Target, a DUF7487 domain-containing protein from a viral metagenome (possibly a single domain of it): MIQNKDEIQKKCKITSLQNWGVEHPSQNPEVMDKCSKNAYKLKDFTLPSGNIIKIQGYENYALDEILQDGILEEDIINGCKNVPEIWYEDENKKKHRHYVDIFIPSQNRCIEVKSTWTAEKKKDCIFLKQQACKALGYNYEIWVYNANGKKVECHT

Starting design, a 66-residue minibinder: SLPALRRAMRPARRRLQRLQEELRAARGGSPAERRELRAEFRKVVREYYRYVRELSREQERELRRQ

Co-folded model of the target and the binder:
Amino acid sequence: MIQNKDEIQKKCKITSLQNWGVEHPSQNPEVMDKCSKNAYKLKDFTLPSGNIIKIQGYENYALDEILQDGILEEDIINGCKNVPEIWYEDENKKKHRHYVDIFIPSQNRCIEVKSTWTAEKKKDCIFLKQQACKALGYNYEIWVYNANGKKVECHT
Amino acid sequence: SLPALRRAMRPARRRLQRLQEELRAARGGSPAERRELRAEFRKVVREYYRYVRELSREQERELRRQ
Repeated sequence: MIQNKDEIQKKCKITSLQNWGVEHPSQNPEVMDKCSKNAYKLKDFTLPSGNIIKIQGYENYALDEILQDGILEEDIINGCKNVPEIWYEDENKKKHRHYVDIFIPSQNRCIEVKSTWTAEKKKDCIFLKQQACKALGYNYEIWVYNANGKKVECHT
Repeated sequence: SLPALRRAMRPARRRLQRLQEELRAARGGSPAERRELRAEFRKVVREYYRYVRELSREQERELRRQ
């Protein structure tokens, strides 16, 4: 057991939603499991207040850019149990659930973050997701970063 | 319906936009004022999120009808 596990957990006491309704997020174990299937790949991101959230992949680049654009951290929602759940159909008419990476409620705005590699590998899927979100009335942007942290594509 | 839900969400979204602007304007202001604005912002976000969940449920229902 890691010697300071309890102390580490105390230091990481804040999530992106910070108890979105003091009411529990979904208590459905199946939803939690699906959202957390890559939980071991999560990393810390420190917000301007010092609050720490869990992110994946190139989301750090996107969050840096969003914060530099003047979006307040209170207006940034992440984490699959906290973001909008979207339904879409794939090319075979099968129905799937999608959880956006970042949601900004004041702008009704979803931002999906991809590397150049994942954008190419999932090209058809990402646009189907975008169309489903737009059908609900969300703004939905796909931000693609290279390994050096440069945004090389932006689909709106 | 989806159009009705989207209409119902607009007032809460406009409140969030105003509160964000007030928070920016209060950056050099008193800590108490900023704390109060943050609390109100979170309250309105919770209200907005109820509609977000309803949109998801309505979309699921519409896909099942197809």

The site runs from a target loop holding L72, E74 and D75, across a patch formed by P84, F103, P105, S106 and N108, to a strand carrying E85 through E89 and the nearby L136 and Y138. The binder lays two helices over it. Helix 1 meets the target mainly around L136, S106 and L72, while helix 2 stretches from the acidic loop to W87 on the strand.

All structures and binding changes described here are computational predictions, not experimental observations. Each trial alters the running best, which to begin with is the starting design.

## Trial 1: Y48T

Should Y48T be made, predicted recognition of the target deteriorates sharply. Binder Y48, on helix 2, rests against target F103 and P105 and hydrogen bonds to target N108. With threonine there, the binder cannot be placed with confidence. Threonine keeps a hydroxyl, but it is probably too short to reach N108 or to cover the nonpolar surface under the ring. The starting design stays.

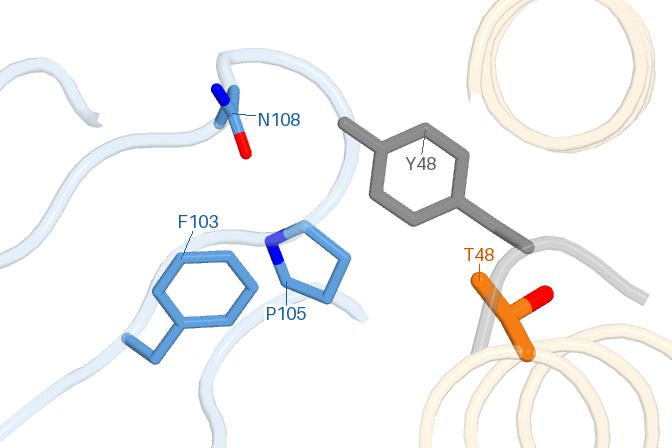
Y48T beside target F103, P105 and N108, with the old side chain in gray, the new one in orange and target residues in blue. Here and below, any dashes link polar atoms that lie close in one sampled model; the discussion ignores those that don't recur across predictions.

## Trial 2: F41L

The F41L variant shows reduced predicted binding to the target. Binder F41, on helix 2, lies against E74 and D75 in the target's acidic loop, whereas leucine touches only E74. A broad, flat ring seems to cover this stretch of loop better than a smaller, branched side chain. F41 is retained.

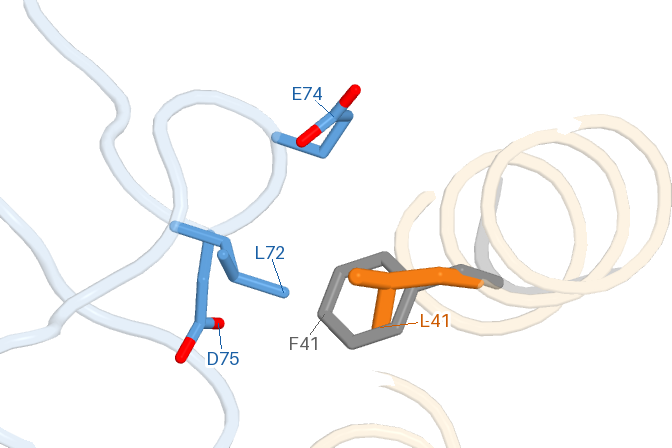
F41L with target L72, E74 and D75.

## Trial 3: L16P

As a result of L16P, computed affinity decreases. Binder L16, on helix 1, sits against target P105 and S106. The variant adopts a different pose, in which the proline meets target P48, outside the original site. Proline lacks the backbone NH that a helix needs for its hydrogen bonding, so a distorted helix 1 is a plausible cause. The replacement is dropped.

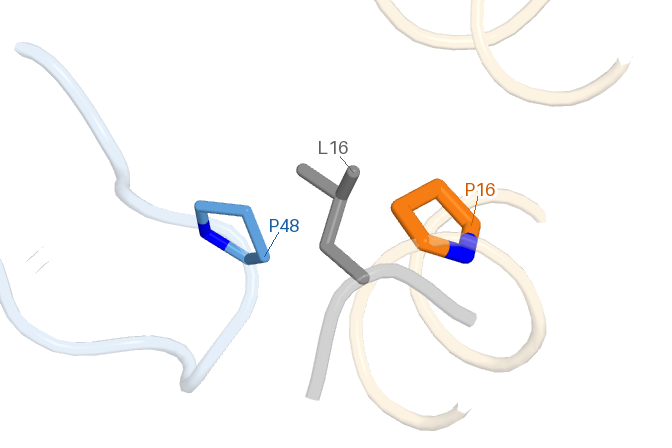
L16P with target P48, the old binder laid onto the new pose.

## Trial 4: L16I

Introduced into the binder, L16I gives a predicted affinity that is severely compromised. Leucine's fit against target P105 and S106 gives way to a complex with no reliable arrangement. Isoleucine is just as large and as nonpolar, but it branches right next to the backbone. Bulk in that place may crowd the helix or the target surface, though there is no dependable structure to confirm it. L16 stays.

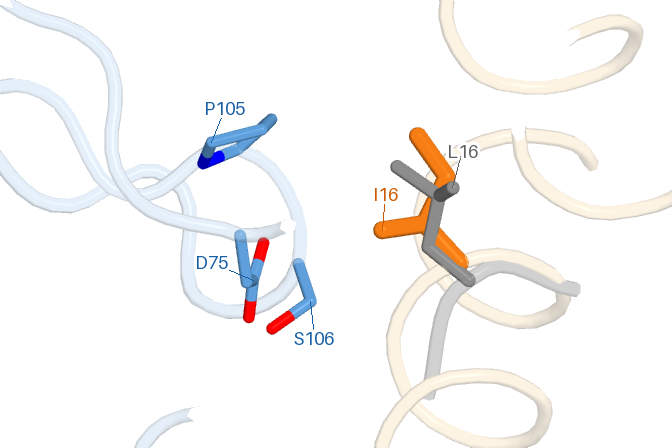
L16I laid onto the earlier design's pose, with target D75, P105 and S106.

## Trial 5: Q59N

The Q59N variant is predicted to bind the target far more strongly than the running best. Binder Q59, late in helix 2, hydrogen bonds to the backbone of target W87 and A132 and leans on target W87 and L136. Asparagine keeps the bond to W87 and the same packing, but gives up the bond to A132. Binder R6 also loses its bond to the backbone of target A135.

The contacts alone do not explain the gain. One possibility is that the shorter amide reaches the strand backbone with less strain and less flexibility to lose. Q59N is carried forward.

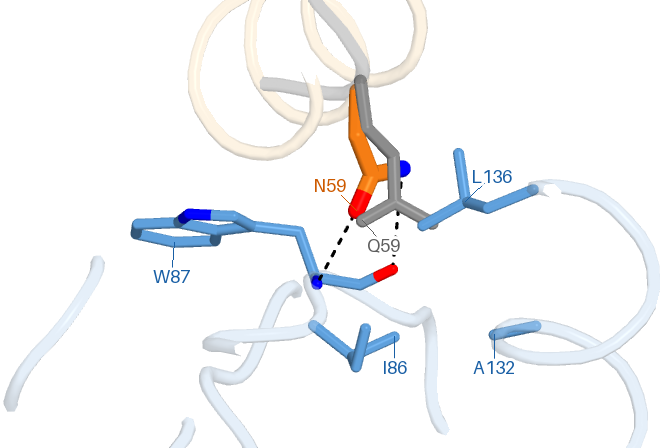
Q59N with target I86, W87, A132 and L136.

## Trial 6: Y48T

When Y48T is introduced into the design carrying N59, the modelled complex is much weaker. The tyrosine's contacts with target F103, P105 and N108 again give way to an uncertain pose. The change at binder position 59 apparently cannot make up for a short side chain in the middle of the site, and Y48 is kept.

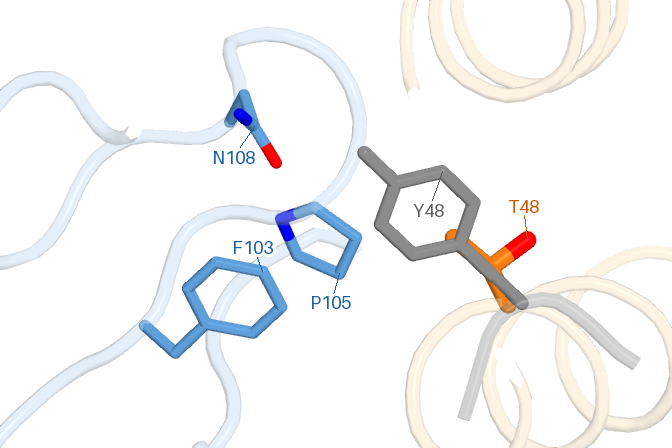
Y48T laid onto the earlier design's pose, with target F103, P105 and N108.

## Trial 7: Y48F

Should Y48F be made, recognition of the target is expected to deteriorate greatly. Phenylalanine preserves the ring that lies on target F103 and P105 and removes only the hydroxyl, yet no trustworthy pose emerges. This points to the hydrogen bond with target N108. Taken with the threonine results, it suggests that the position needs a ring and a polar group at its far end together. The running best is unchanged.

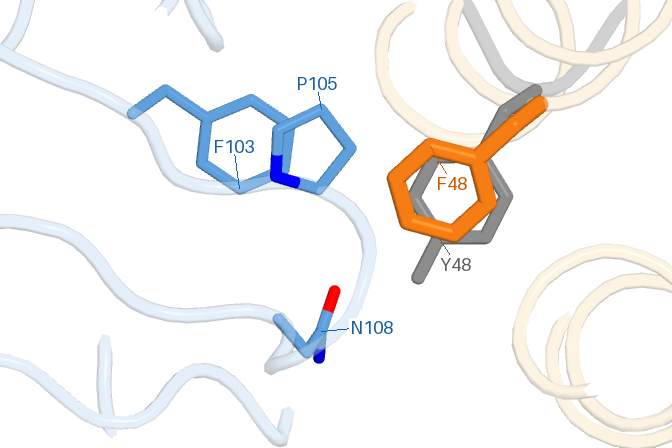
Y48F laid onto the earlier design's pose, with target F103, P105 and N108.

## Trial 8: R13Q

The R13Q variant shows improved binding to the target in the prediction. Binder R13, on helix 1, presses on target S106 and N108, while glutamine only grazes the stretch from P105 to N108. Elsewhere, binder R6 gains a hydrogen bond to target N108, and binder L55 loses touch with target Y138.

Since the new residue does little directly, the benefit may come from taking a bulky, charged side chain away from N108 and letting its neighbours settle. R13Q joins Q59N in the running best.

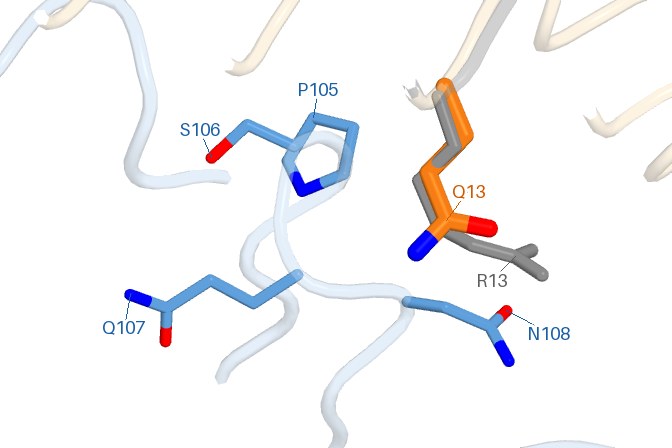
R13Q with target P105, S106, Q107 and N108, the old binder laid onto the new pose.

## Trial 9: Q17R

With Q17R, predicted affinity holds. Binder Q17, on helix 1, touches target S106 and hydrogen bonds to its backbone. Arginine keeps the touch but not the bond, and the pose shifts. Either that bond is worth little or the shift compensates for it. With nothing gained, Q17 remains.

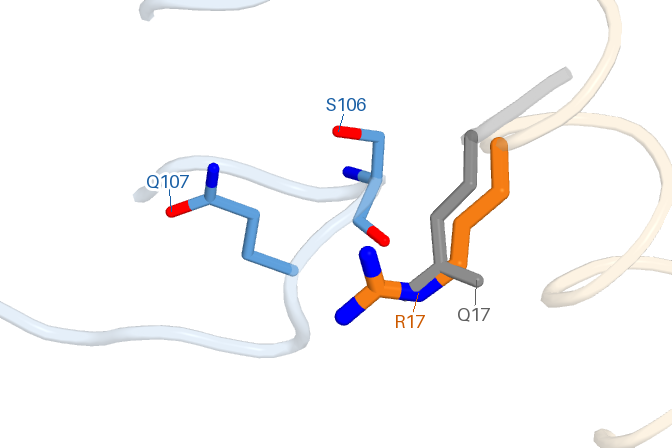
Q17R with target S106 and Q107.

## Trial 10: N59Q

Introduced into the binder, N59Q gives a computed affinity that is compromised. The restored glutamine, like asparagine, bonds to the backbone of target W87 and rests on target W87 and L136. The visible difference is far away, where binder Q20 no longer packs against target L72.

The local contacts do not separate the two amides, but the swap now favors the shorter one in both directions. Its length may let the whole binder sit better. N59 stays.

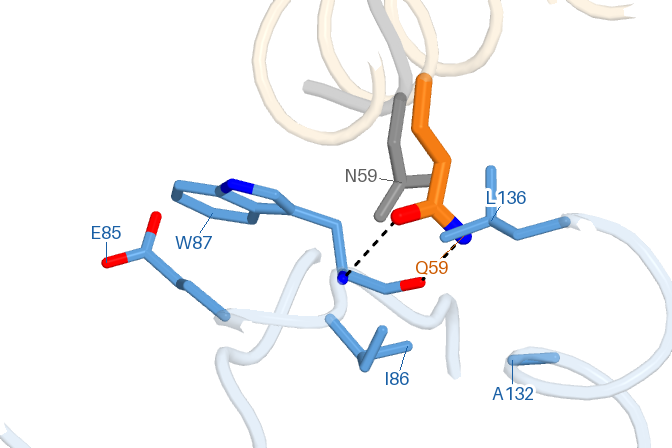
N59Q with target E85, I86, W87, A132 and L136.

## Trial 11: Y48T

On the design carrying Q13 and N59, the Y48T variant seems from the prediction to bind far less strongly than the running best. Once more the binder has no settled placement without the tyrosine's packing on target F103 and P105 and its bond to target N108. The same result on three backgrounds argues that the need belongs to the site itself. Y48 is retained.

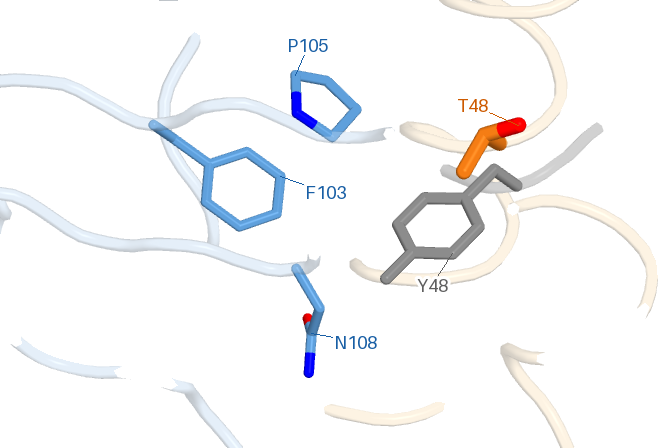
Y48T with target F103, P105 and N108.

## Trial 12: R6E

When R6E is introduced, the predicted complex is much weaker. Binder R6, early in helix 1, hydrogen bonds to target N108 and the backbone of target L136, and lies along target G137 and Y138. Glutamate makes no lasting contact, and the binder takes a different pose. A carboxylate cannot donate a hydrogen bond to a backbone carbonyl and may be repelled by it, which could explain the loss. The replacement is discarded.

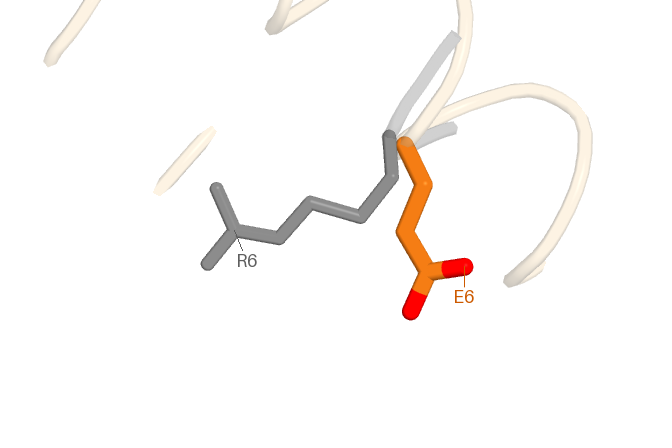
R6E, the old binder laid onto the new pose, with no target residue close enough to be drawn.

## Trial 13: L63R

Should L63R be made, modelled recognition of the target deteriorates badly. Binder L63, near the end of helix 2, nestles against target W87, Y88, E89 and K95. With arginine, the pose becomes uncertain. Although E89 might look like a salt bridge partner, leucine probably uses the tryptophan ring and the nonpolar stems of the charged residues, and arginine would bring positive charge close to K95. L63 is kept.

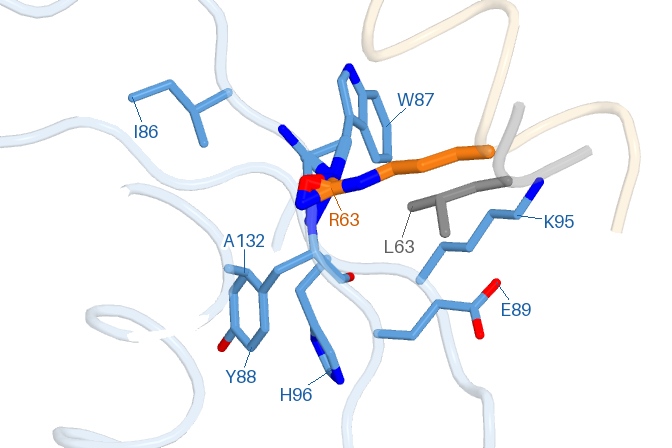
L63R with target I86, W87, Y88, E89, K95, H96 and A132.

## Trial 14: R24T

The R24T variant shows essentially unchanged predicted binding. Binder R24, late in helix 1, hydrogen bonds to the backbone of target G70, whereas threonine merely brushes target L72. The bond lies at the rim of the interface, where water can probably replace it at little cost. R24T is not adopted.

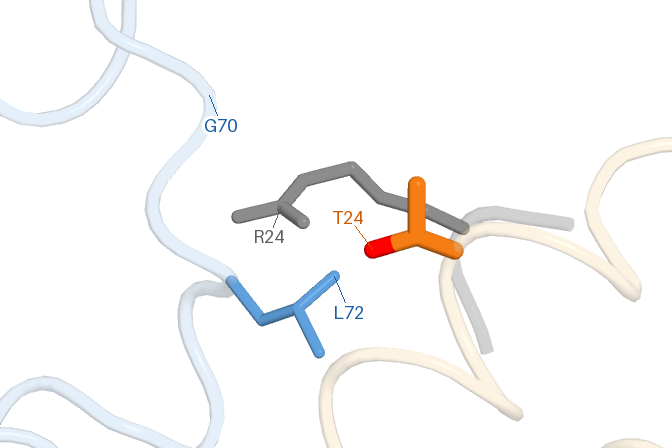
R24T with target G70 and L72.

## Trial 15: Y49M

As a result of Y49M, predicted affinity increases. Binder Y49, on helix 2, packs against target I77, N82, V83 and F103 and hydrogen bonds to the backbone of N82 and V83. Methionine keeps only the nonpolar contacts with I77 and F103. Alongside this, binder V52 gains contact with target F103, binder L55 returns to target Y138, and binder R24 loses its bond to target G70.

A slimmer, flexible side chain may let helix 2 settle more closely onto the nonpolar patch, outweighing the lost hydrogen bonds. Y49M is carried forward with R13Q and Q59N.

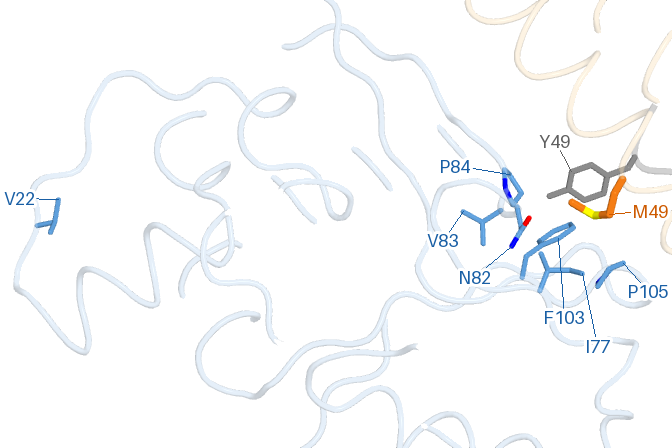
Y49M with target V22, I77, N82, V83, P84, F103 and P105.

## Trial 16: R6Q

Introduced into the binder, R6Q gives an expected affinity that is conserved. Glutamine keeps arginine's hydrogen bond to the backbone of target L136, but not its bond to target N108 or its packing on target G137. Binder L23 also comes away from target L72.

Set beside R6E, this suggests that a hydrogen bond donor without negative charge is enough here. It also makes the bond from binder R6 to target N108 a doubtful explanation for the benefit of R13Q. R6 stays.

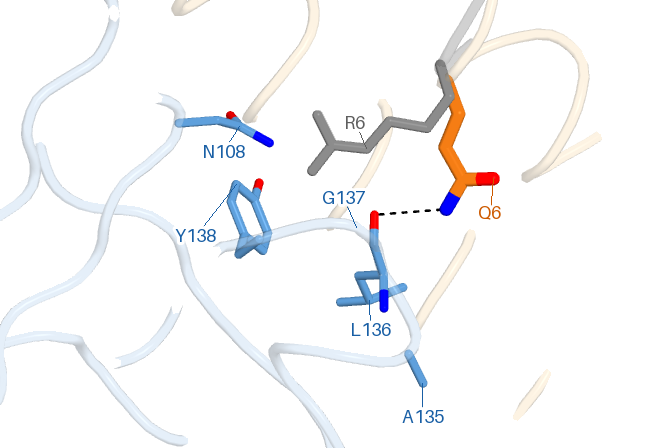
R6Q with target N108, A135, L136, G137 and Y138.

## Trial 17: Q66K

It seems that the Q66K variant, as modelled, binds the target about as strongly as the running best. Position 66 is the binder's last residue, just past helix 2, and both glutamine and lysine make only glancing contact with target E89. The chain end is probably too mobile for opposite charges to form a useful pair. Q66 remains.

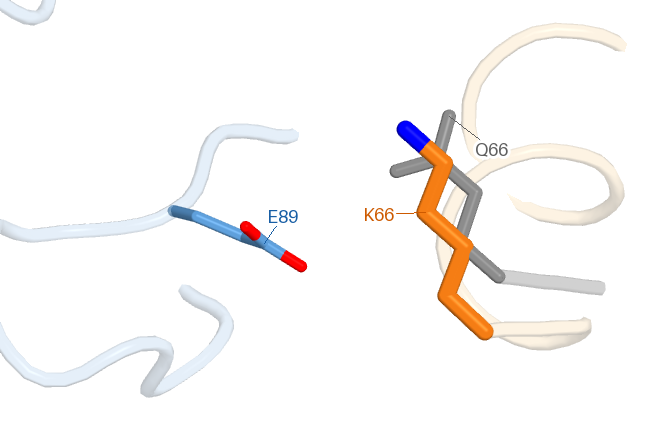
Q66K with target E89.

## Trial 18: L16S

When L16S is introduced, the predicted complex is about as tight as before. Serine still touches target S106 but loses leucine's contact with target P105. In this background, then, nonpolar bulk at binder position 16 appears dispensable. The earlier losses with proline and isoleucine more likely reflect awkward shape next to the backbone, although they arose in the starting design. L16S is not carried forward.

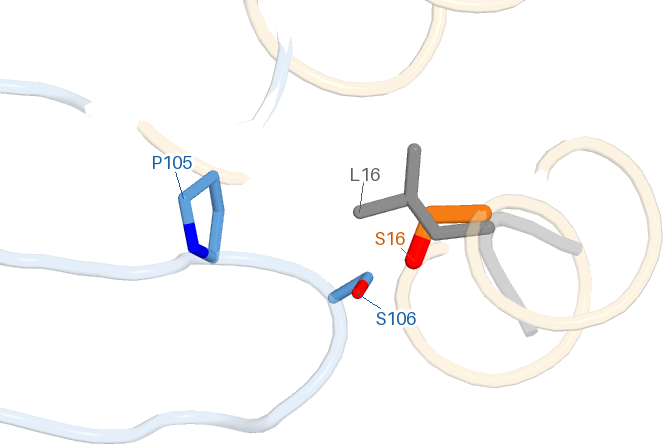
L16S with target P105 and S106.

## The best design

The overall best is R13Q/Y49M/Q59N: SLPALRRAMRPAQRRLQRLQEELRAARGGSPAERRELRAEFRKVVREYMRYVRELSRENERELRRQ

It is predicted to bind far better than the starting design, and its interface is modelled with confidence. Each of the retained replacements shortens or slims a side chain, and Q59N brings the largest predicted gain.

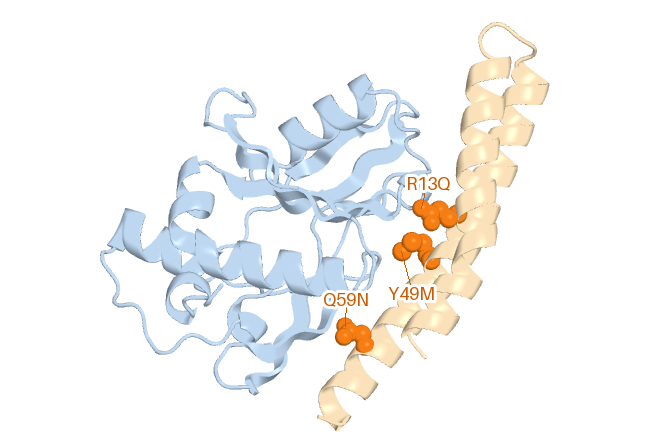
The whole final complex, with the target in pale blue, the binder in pale orange and the side chains that differ from the start as orange spheres.

## What this target wants

The predictions favor an interface carried mainly by binder helix 2. They call for tyrosine at position 48, with its ring on target F103 and P105 and its hydroxyl at target N108. Beside it, flexible, nonpolar methionine at 49 suits target I77 and F103. At the strand end, they favor asparagine over glutamine at 59 for meeting the backbone of target W87, and leucine at 63 against that tryptophan. At the acidic loop, phenylalanine at 41 is preferred to leucine. Binder R38 and R42 form salt bridges with target E74 in the final model, but their worth is untested.

On helix 1, the predictions favor a donor such as arginine or glutamine at position 6 for the backbone of target L136, glutamine over arginine at 13, and leucine or serine at 16. Positions 17, 24 and 66 tolerate the replacements tried. The predictions argue against threonine or phenylalanine at 48, glutamate at 6, arginine at 63, and proline or isoleucine at 16. Across the site, they appear to reward a good fit more than extra hydrogen bonds.